A binder for this site must cover a largely helical surface where tyrosines and aliphatic side chains lie among amides and charged groups. Burying the nonpolar parts is favorable, but any polar group buried with them loses its water and needs a new partner. The target is a SycD/LcrH family type III secretion system chaperone from Thalassomonas, possibly a single domain of it, and the binder is a 121-residue nanobody.

Target sequence: MILTQEKIAQDQALGEQVFEFIGKGGSLRELKNIDDKTMEAIYYVAYNLYQNGKYEDALKVFKFLGLYDHLEKKYLMGIGGCQQMLQQYKDAINSYSLAALLDISNPLPPLHAAECYLALGDFENATSGFTAALEFAGNQDGYEEVRDKATKMLALVNNKLS

Starting nanobody: QVQLQESGGGLVQPGGSLRLSCAASGRISSSDVLSWFRQAPGKEREFVAVAPWSSDLAFYADSVQGRFTVSRDDAKNTVYLQMNSLKPEDTAVYYCAINRDGSYPRGYLYWGQGTQVTVSS

The two are predicted to dock like this:
């Protein structure tokens, strides 16, 4: 109740303070030894920025997180998502490719990389990516929307190649 | 597999309040993120709020900041959306959704069936 609301406000304020610190040119050395709770708060500040369409700001925060934990796939997916929405398609493909290496069973990195290839007009690599997304999704529960999107996009790309 | 059931929608006057519930059944992981979305007729579904299952953090769309509050009852696997100072612009079907790890913010989501909120005099 009151304690819970105070903790929520404290966590959000901490994440916003780190975001403003980075925006003012604060050194990463000054932010060394950030604990897991603080990293999580910062992650959700970036998440909220993304959901509000503030992709440039979200990207800065996701990149900061990636510098501290480059093996965390959700930071790479966030970076890639921001880059894709900013039409930085080659950079997004690189971010998604790294995320795929960290999570080989996840169909989303190849799905989104394929979307970027499609936007670049690289229909062969788009086809490979959508196909890989279908293979990774397989018949597993929870990937119905991924399968539907990949199938529709493959049909679109096939029309372009024919 | 997770199933989500929203409830608590209804008709309310401008300036009024409603409390929506989202009950989750099935396996919930500490890495799961519950979100609220809404969709008005003829518009795309839009983000409302996000609340990681494992923490007390909650974040809101700019359009609802300060008016909506998320809370949670872990014993019931239920998340609440308290909506205060409601405006006609808040009229929509409200959905809860769970985002699995590794795919934020472009992750796949499990969706509930939605609950109608209508703000009208």

Every structure and outcome here comes from computation, and none from experiment. Residues are numbered sequentially along each chain, without an antibody numbering scheme.

In the starting model, the binder's CDR2 lies along target residues from I8 to N48, while CDR3 reaches target Y47, Y50, H112 and their surroundings. Each trial is compared with the working design, which begins as the starting nanobody and is replaced only when a variant improves on it.

## Trial 1: F59L/G102W

With F59L/G102W, the modelled interface deteriorates. In CDR2, F59 rests against target Q12, Y44, V45 and N48, whereas G102 in CDR3 has no consistent partner. The variant cannot be placed reliably on the target. Losing the aromatic ring or crowding CDR3 could be responsible, and the pair does not distinguish them.

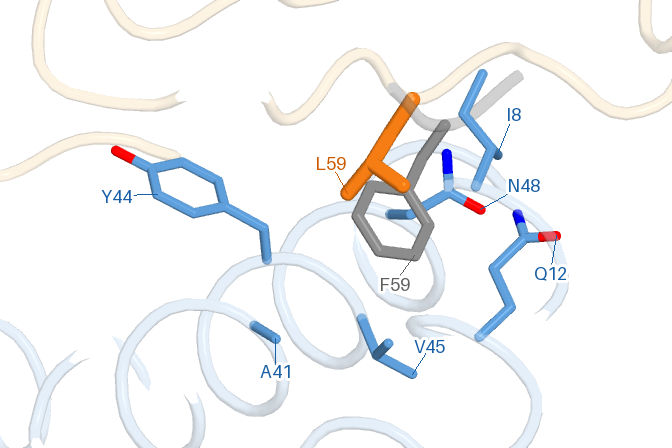
Binder substitution F59L near target Q12, Y44, V45 and N48, with the old side chain gray, the new one orange and target residues blue. In every panel, a dashed line is a polar contact in that particular model; the text counts only contacts that most of the models share.

## Trial 2: L57Q

L57Q leaves predicted binding about the same and is not kept. The CDR2 leucine lies against target D11 and A41, which glutamine only grazes. Elsewhere, binder D56 meets target L3 and binder Y110 hydrogen-bonds to target E144. Either these gains compensate or the leucine contributes little.

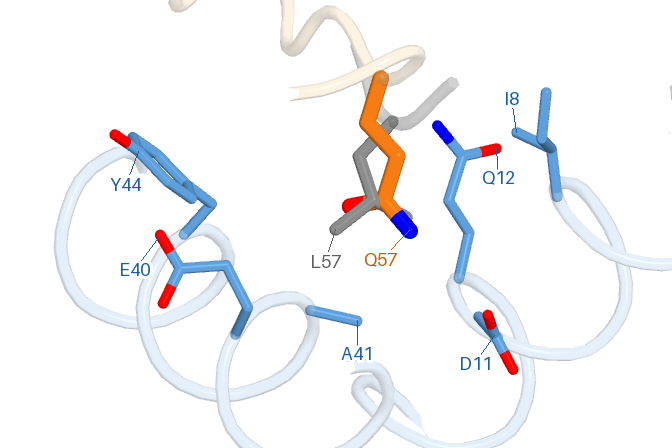
L57Q beside target I8, D11, Q12 and A41.

## Trial 3: R106H/G107W

R106H/G107W is predicted to destabilize the complex. In CDR3, R106 contacts target Y50, G81 and H112, hydrogen-bonds to Q84 and forms a salt bridge with E115, though it also lies near the positive K149. Binder G107 just brushes target L108. The variant's placement is uncertain, and either the lost arginine contacts or the bulk replacing glycine may be the cause.

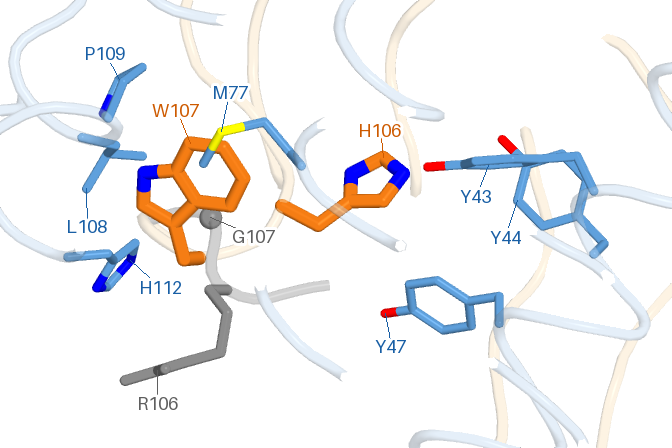
R106H/G107W laid onto the earlier design's pose, near target Y47, M77, L108 and H112.

## Trial 4: R106Y

The R106Y variant is predicted to bind worse. Again no dependable binding mode emerges, and this time position 106 alone accounts for it. A rigid aromatic ring may fit poorly where the flexible arginine threads between target Y50, G81 and H112.

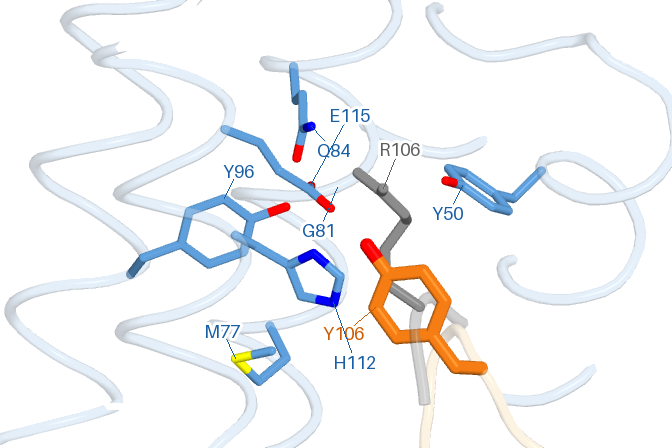
R106Y among target Y50, G81, Q84, H112 and E115.

## Trial 5: N99D

N99D improves the modelled interface and enters the working design. In CDR3, N99 only skims target Y47, and aspartate has no regular target partner. The gains are remote: binder D56, D74 and Y110 now meet target L3, M1 and D141, respectively. An effect on loop conformation is possible, but the local contacts do not explain the result.

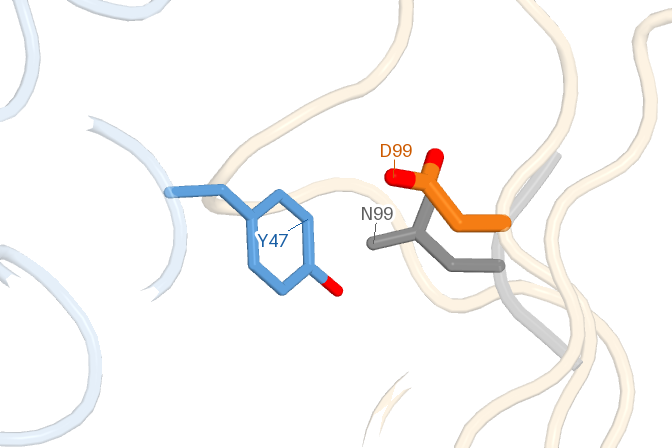
N99D near target Y47.

## Trial 6: A58S

A58S is predicted to weaken binding. A58 in CDR2 makes a backbone hydrogen bond to target Q12, while serine holds no lasting contact. The contacts just gained with target L3, M1 and D141 also disappear. Since serine has the same backbone groups, its hydroxyl may be disturbing how this segment sits.

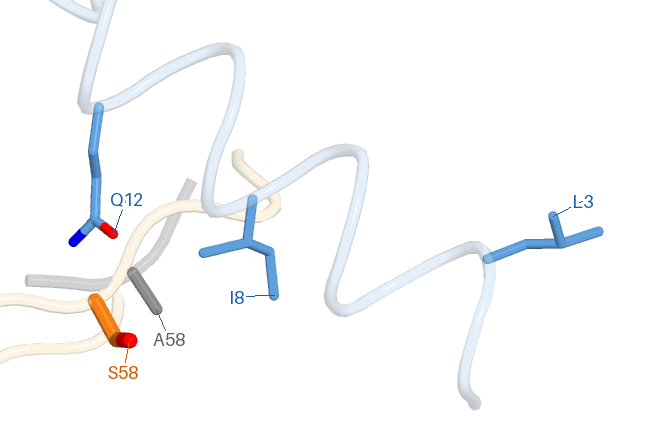
A58S near target L3, I8 and Q12.

## Trial 7: L109D

The modelled interface deteriorates with L109D. This CDR3 leucine has no persistent contact with the target, yet the aspartate variant lacks a convincing placement. Leucine may support the loop from within the nanobody, a role that a short, charged side chain would fill poorly.

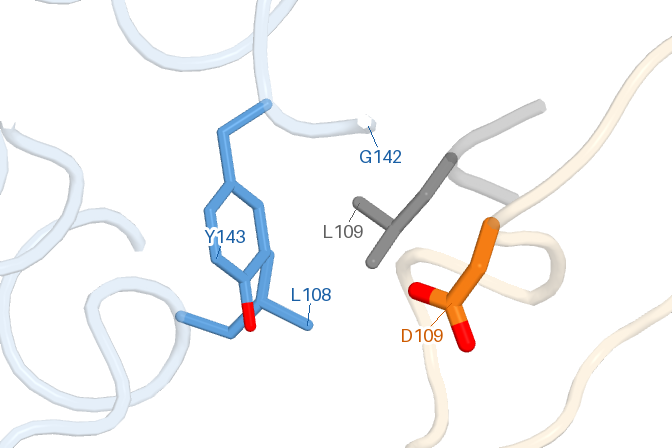
L109D with target L108, G142 and Y143.

## Trial 8: S55T

S55T is predicted to stabilize the complex and is carried forward. The CDR2 serine has only a glancing contact with target L3, whereas threonine settles against target E40, plausibly helped by its extra methyl group. Binder Y60 gains a backbone hydrogen bond to target N52. The improvement comes despite binder D56 leaving target L3, and binder A58 and F59 leaving target Q12.

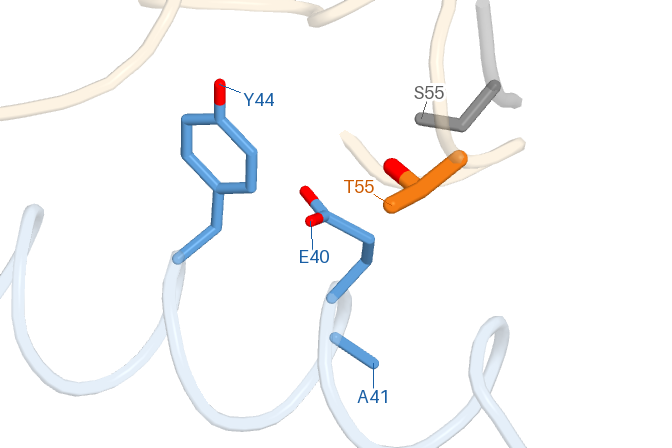
S55T beside target E40, A41 and Y44.

## Trial 9: P105W

With P105W, predicted binding becomes far worse. In CDR3, P105 nestles among target Y50, F62 and G78. Tryptophan touches target Y47, Y50 and G78, but the nanobody shifts, losing the backbone hydrogen bonds from its Y60 to target N52 and from its R106 to target H112. The indole is probably too bulky for this recess.

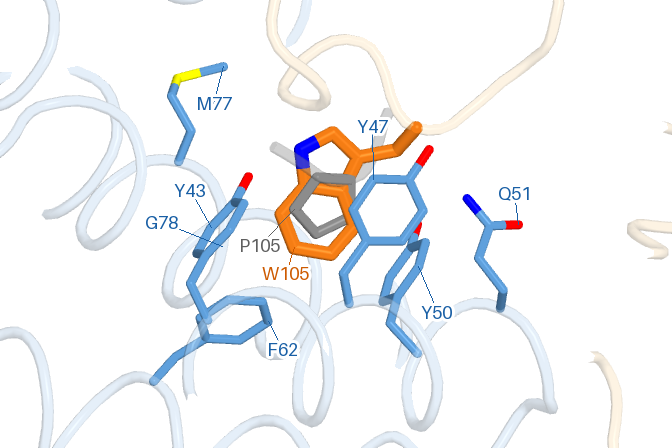
P105W among target Y47, Y50, F62 and G78.

## Trial 10: V33A/F59W

The modelled interface improves with V33A/F59W, and both substitutions are kept. In CDR1, alanine retains valine's contact with target Y44. W59 preserves the phenylalanine's contacts with target Y44, V45 and N48 and extends to A41. Binder V50 and L57 also reach target Y44 and Q12, respectively, and binder R106 hydrogen-bonds to target Q84. The broader ring may cover the helix better while alanine makes room, but neither substitution is tested alone.

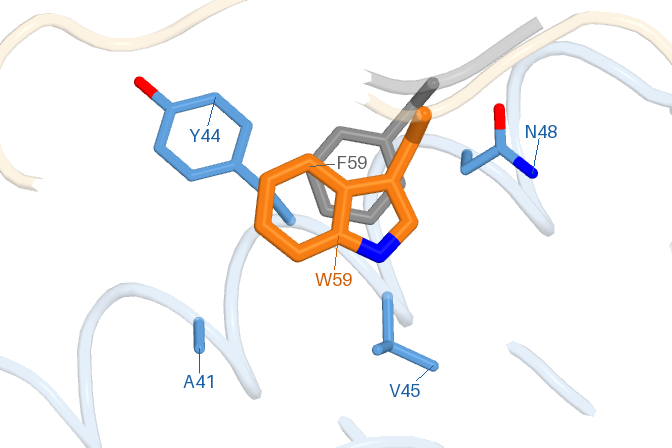
F59W with target A41, Y44, V45 and N48.

## Trial 11: L34V

L34V has no clear effect on the modelled interface and is set aside. Neither side chain engages the target from this CDR1 position. A salt bridge appears between binder R45 and target E145, and binder S103 meets target Y44, without an overall benefit.

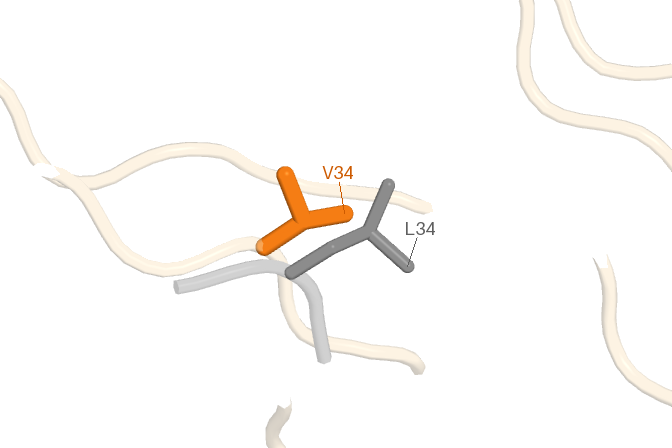
L34V, with no target residue close enough to draw.

## Trial 12: S31N/L34V

Predicted binding is essentially unchanged by S31N/L34V, so the working design stands. Both CDR1 positions lack stable target contacts before and after, which probably explains the tolerance. Binder L57 loses target D11 and binder W59 loses target V45, at little apparent cost.

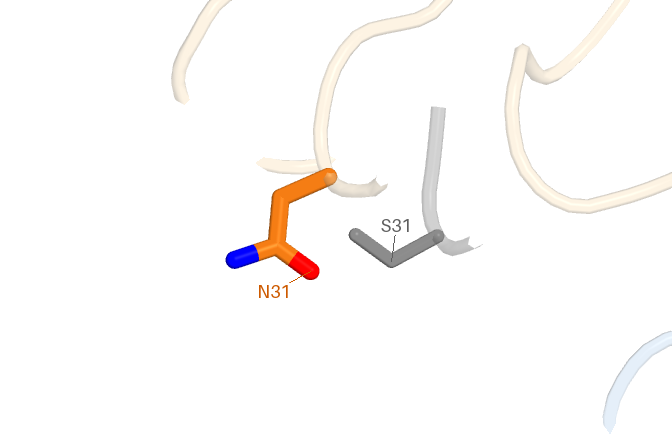
S31N, with no target residue within drawing range.

## Trial 13: L57I/P105M

L57I/P105M is predicted to bind about as well as the working design and is not adopted. Isoleucine keeps target D11 but gives up Q12. Methionine retains proline's contacts with target Y50 and F62, adding Y47 and a backbone hydrogen bond to Q51. Binder D99 and Y104 gain target Y47 and K73, respectively, while binder R106 leaves target G81. The recess seems to accommodate a flexible chain more readily than an indole, although the paired substitutions could offset each other.

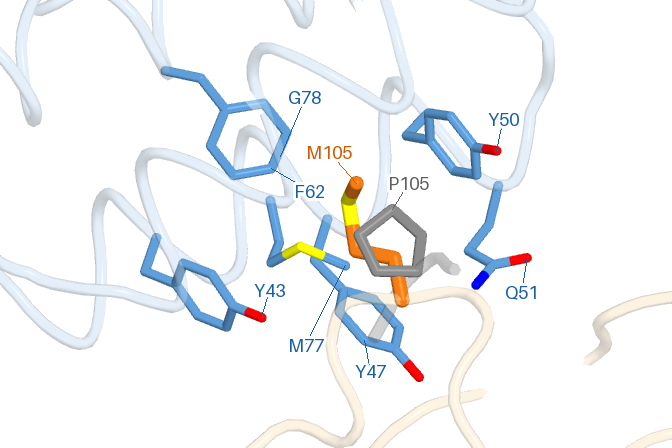
P105M among target Y47, Y50, Q51 and F62.

## Trial 14: L57Y

The modelled interface holds level with L57Y, and leucine stays. Tyrosine maintains the contact with target D11 and exchanges Q12 for K7. Together with the glutamine and isoleucine variants, this suggests a permissive position at the edge of the interface.

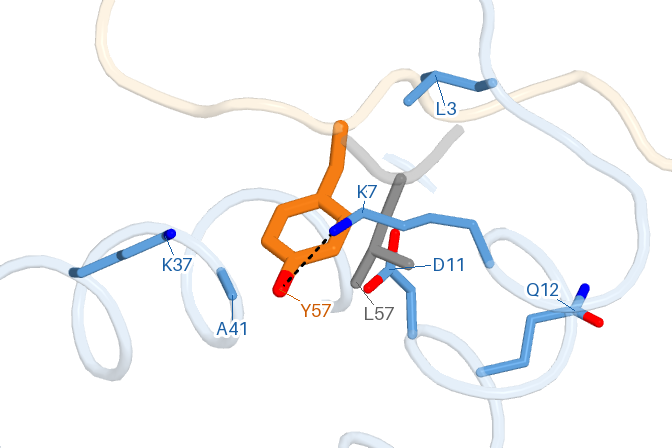
L57Y near target K7, D11 and Q12.

## Trial 15: R106N

R106N is predicted to bind better and joins the working design. Asparagine keeps the hydrogen bond to target Y96, along with the backbone hydrogen bond and close contact with H112. It gives up target G81, Q84, the other hydrogen bond to H112 and the E115 salt bridge.

Elsewhere, binder D101 and S103 gain hydrogen bonds to target Y143 and Y44, respectively, binder Q1 meets target D141, and binder L57 leaves target Q12. A compact amide may let CDR3 seat better than arginine or a ring does. The salt bridge is dispensable in this model, so its loss alone is unlikely to explain trials 3 and 4.

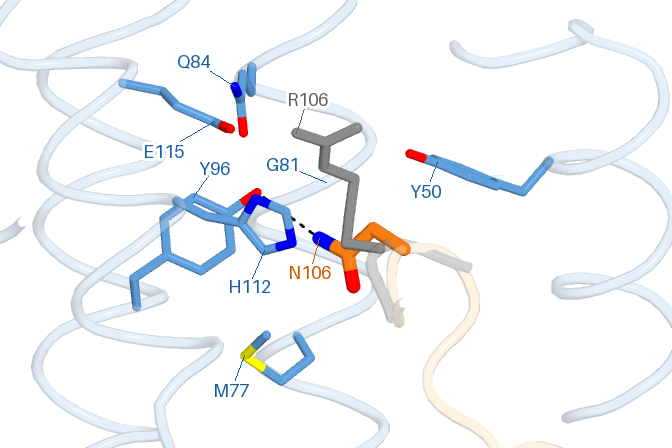
R106N among target Q84, Y96, H112 and E115.

## Trial 16: A58P/Y110D

A58P/Y110D is predicted to destabilize the complex severely and is discarded. Position 58 moves from target L3 to I8. In CDR3, the tyrosine lying against target G142 becomes an aspartate close to the similarly charged target E144.

Binder V50 loses target Y47, and binder W59 and Y60 lose target N48. New contacts from binder F47, L57 and W59 to target Y47, K37 and Q12, respectively, do not compensate. Proline's backbone constraint and charge repulsion are both plausible causes.

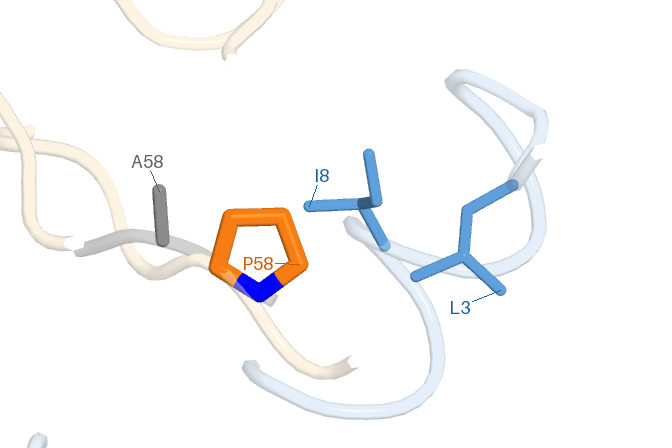
A58P near target L3 and I8.

## Final design

The best design overall carries V33A/S55T/F59W/N99D/R106N. It is predicted to bind far better than the starting nanobody, and its interface is modelled with confidence.

Final sequence: QVQLQESGGGLVQPGGSLRLSCAASGRISSSDALSWFRQAPGKEREFVAVAPWSTDLAWYADSVQGRFTVSRDDAKNTVYLQMNSLKPEDTAVYYCAIDRDGSYPNGYLYWGQGTQVTVSS

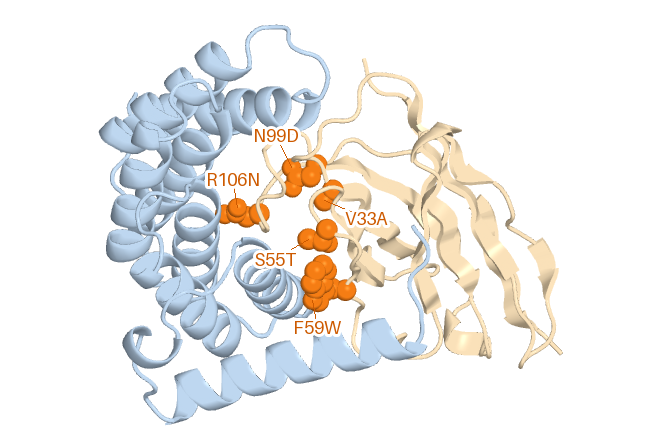
The whole final complex, with the target pale blue, the binder pale orange and side chains that differ from the start as orange spheres.

## What the predictions favor

On the CDR2 side, the predictions favor a large aromatic at binder position 59 over target A41, Y44, V45 and N48, with tryptophan supported only in combination with A33. Threonine suits position 55 beside target E40, alanine is preferred at 58, and 57 accepts varied side chains. In the final model, the framework adds a salt bridge from binder D62 to target K54, and backbone hydrogen bonds from binder V70 and R72 to target L3 and M1, though none is tested directly.

In CDR3, the predictions favor proline, or possibly methionine, at 105 among target Y47, Y50, F62 and G78, and a small polar amide at 106 beside target Y96 and H112. Aspartate is favored at 99, apparently indirectly. Binder Y104 and Y108, also untested, flank target L108.

The models argue against tryptophan at 105, tyrosine at 106, serine at 58 and aspartate at 109. Histidine at 106, tryptophan at 102 or 107, leucine at 59, proline at 58 and aspartate at 110 also warrant caution, although each appears only as part of an unfavorable pair.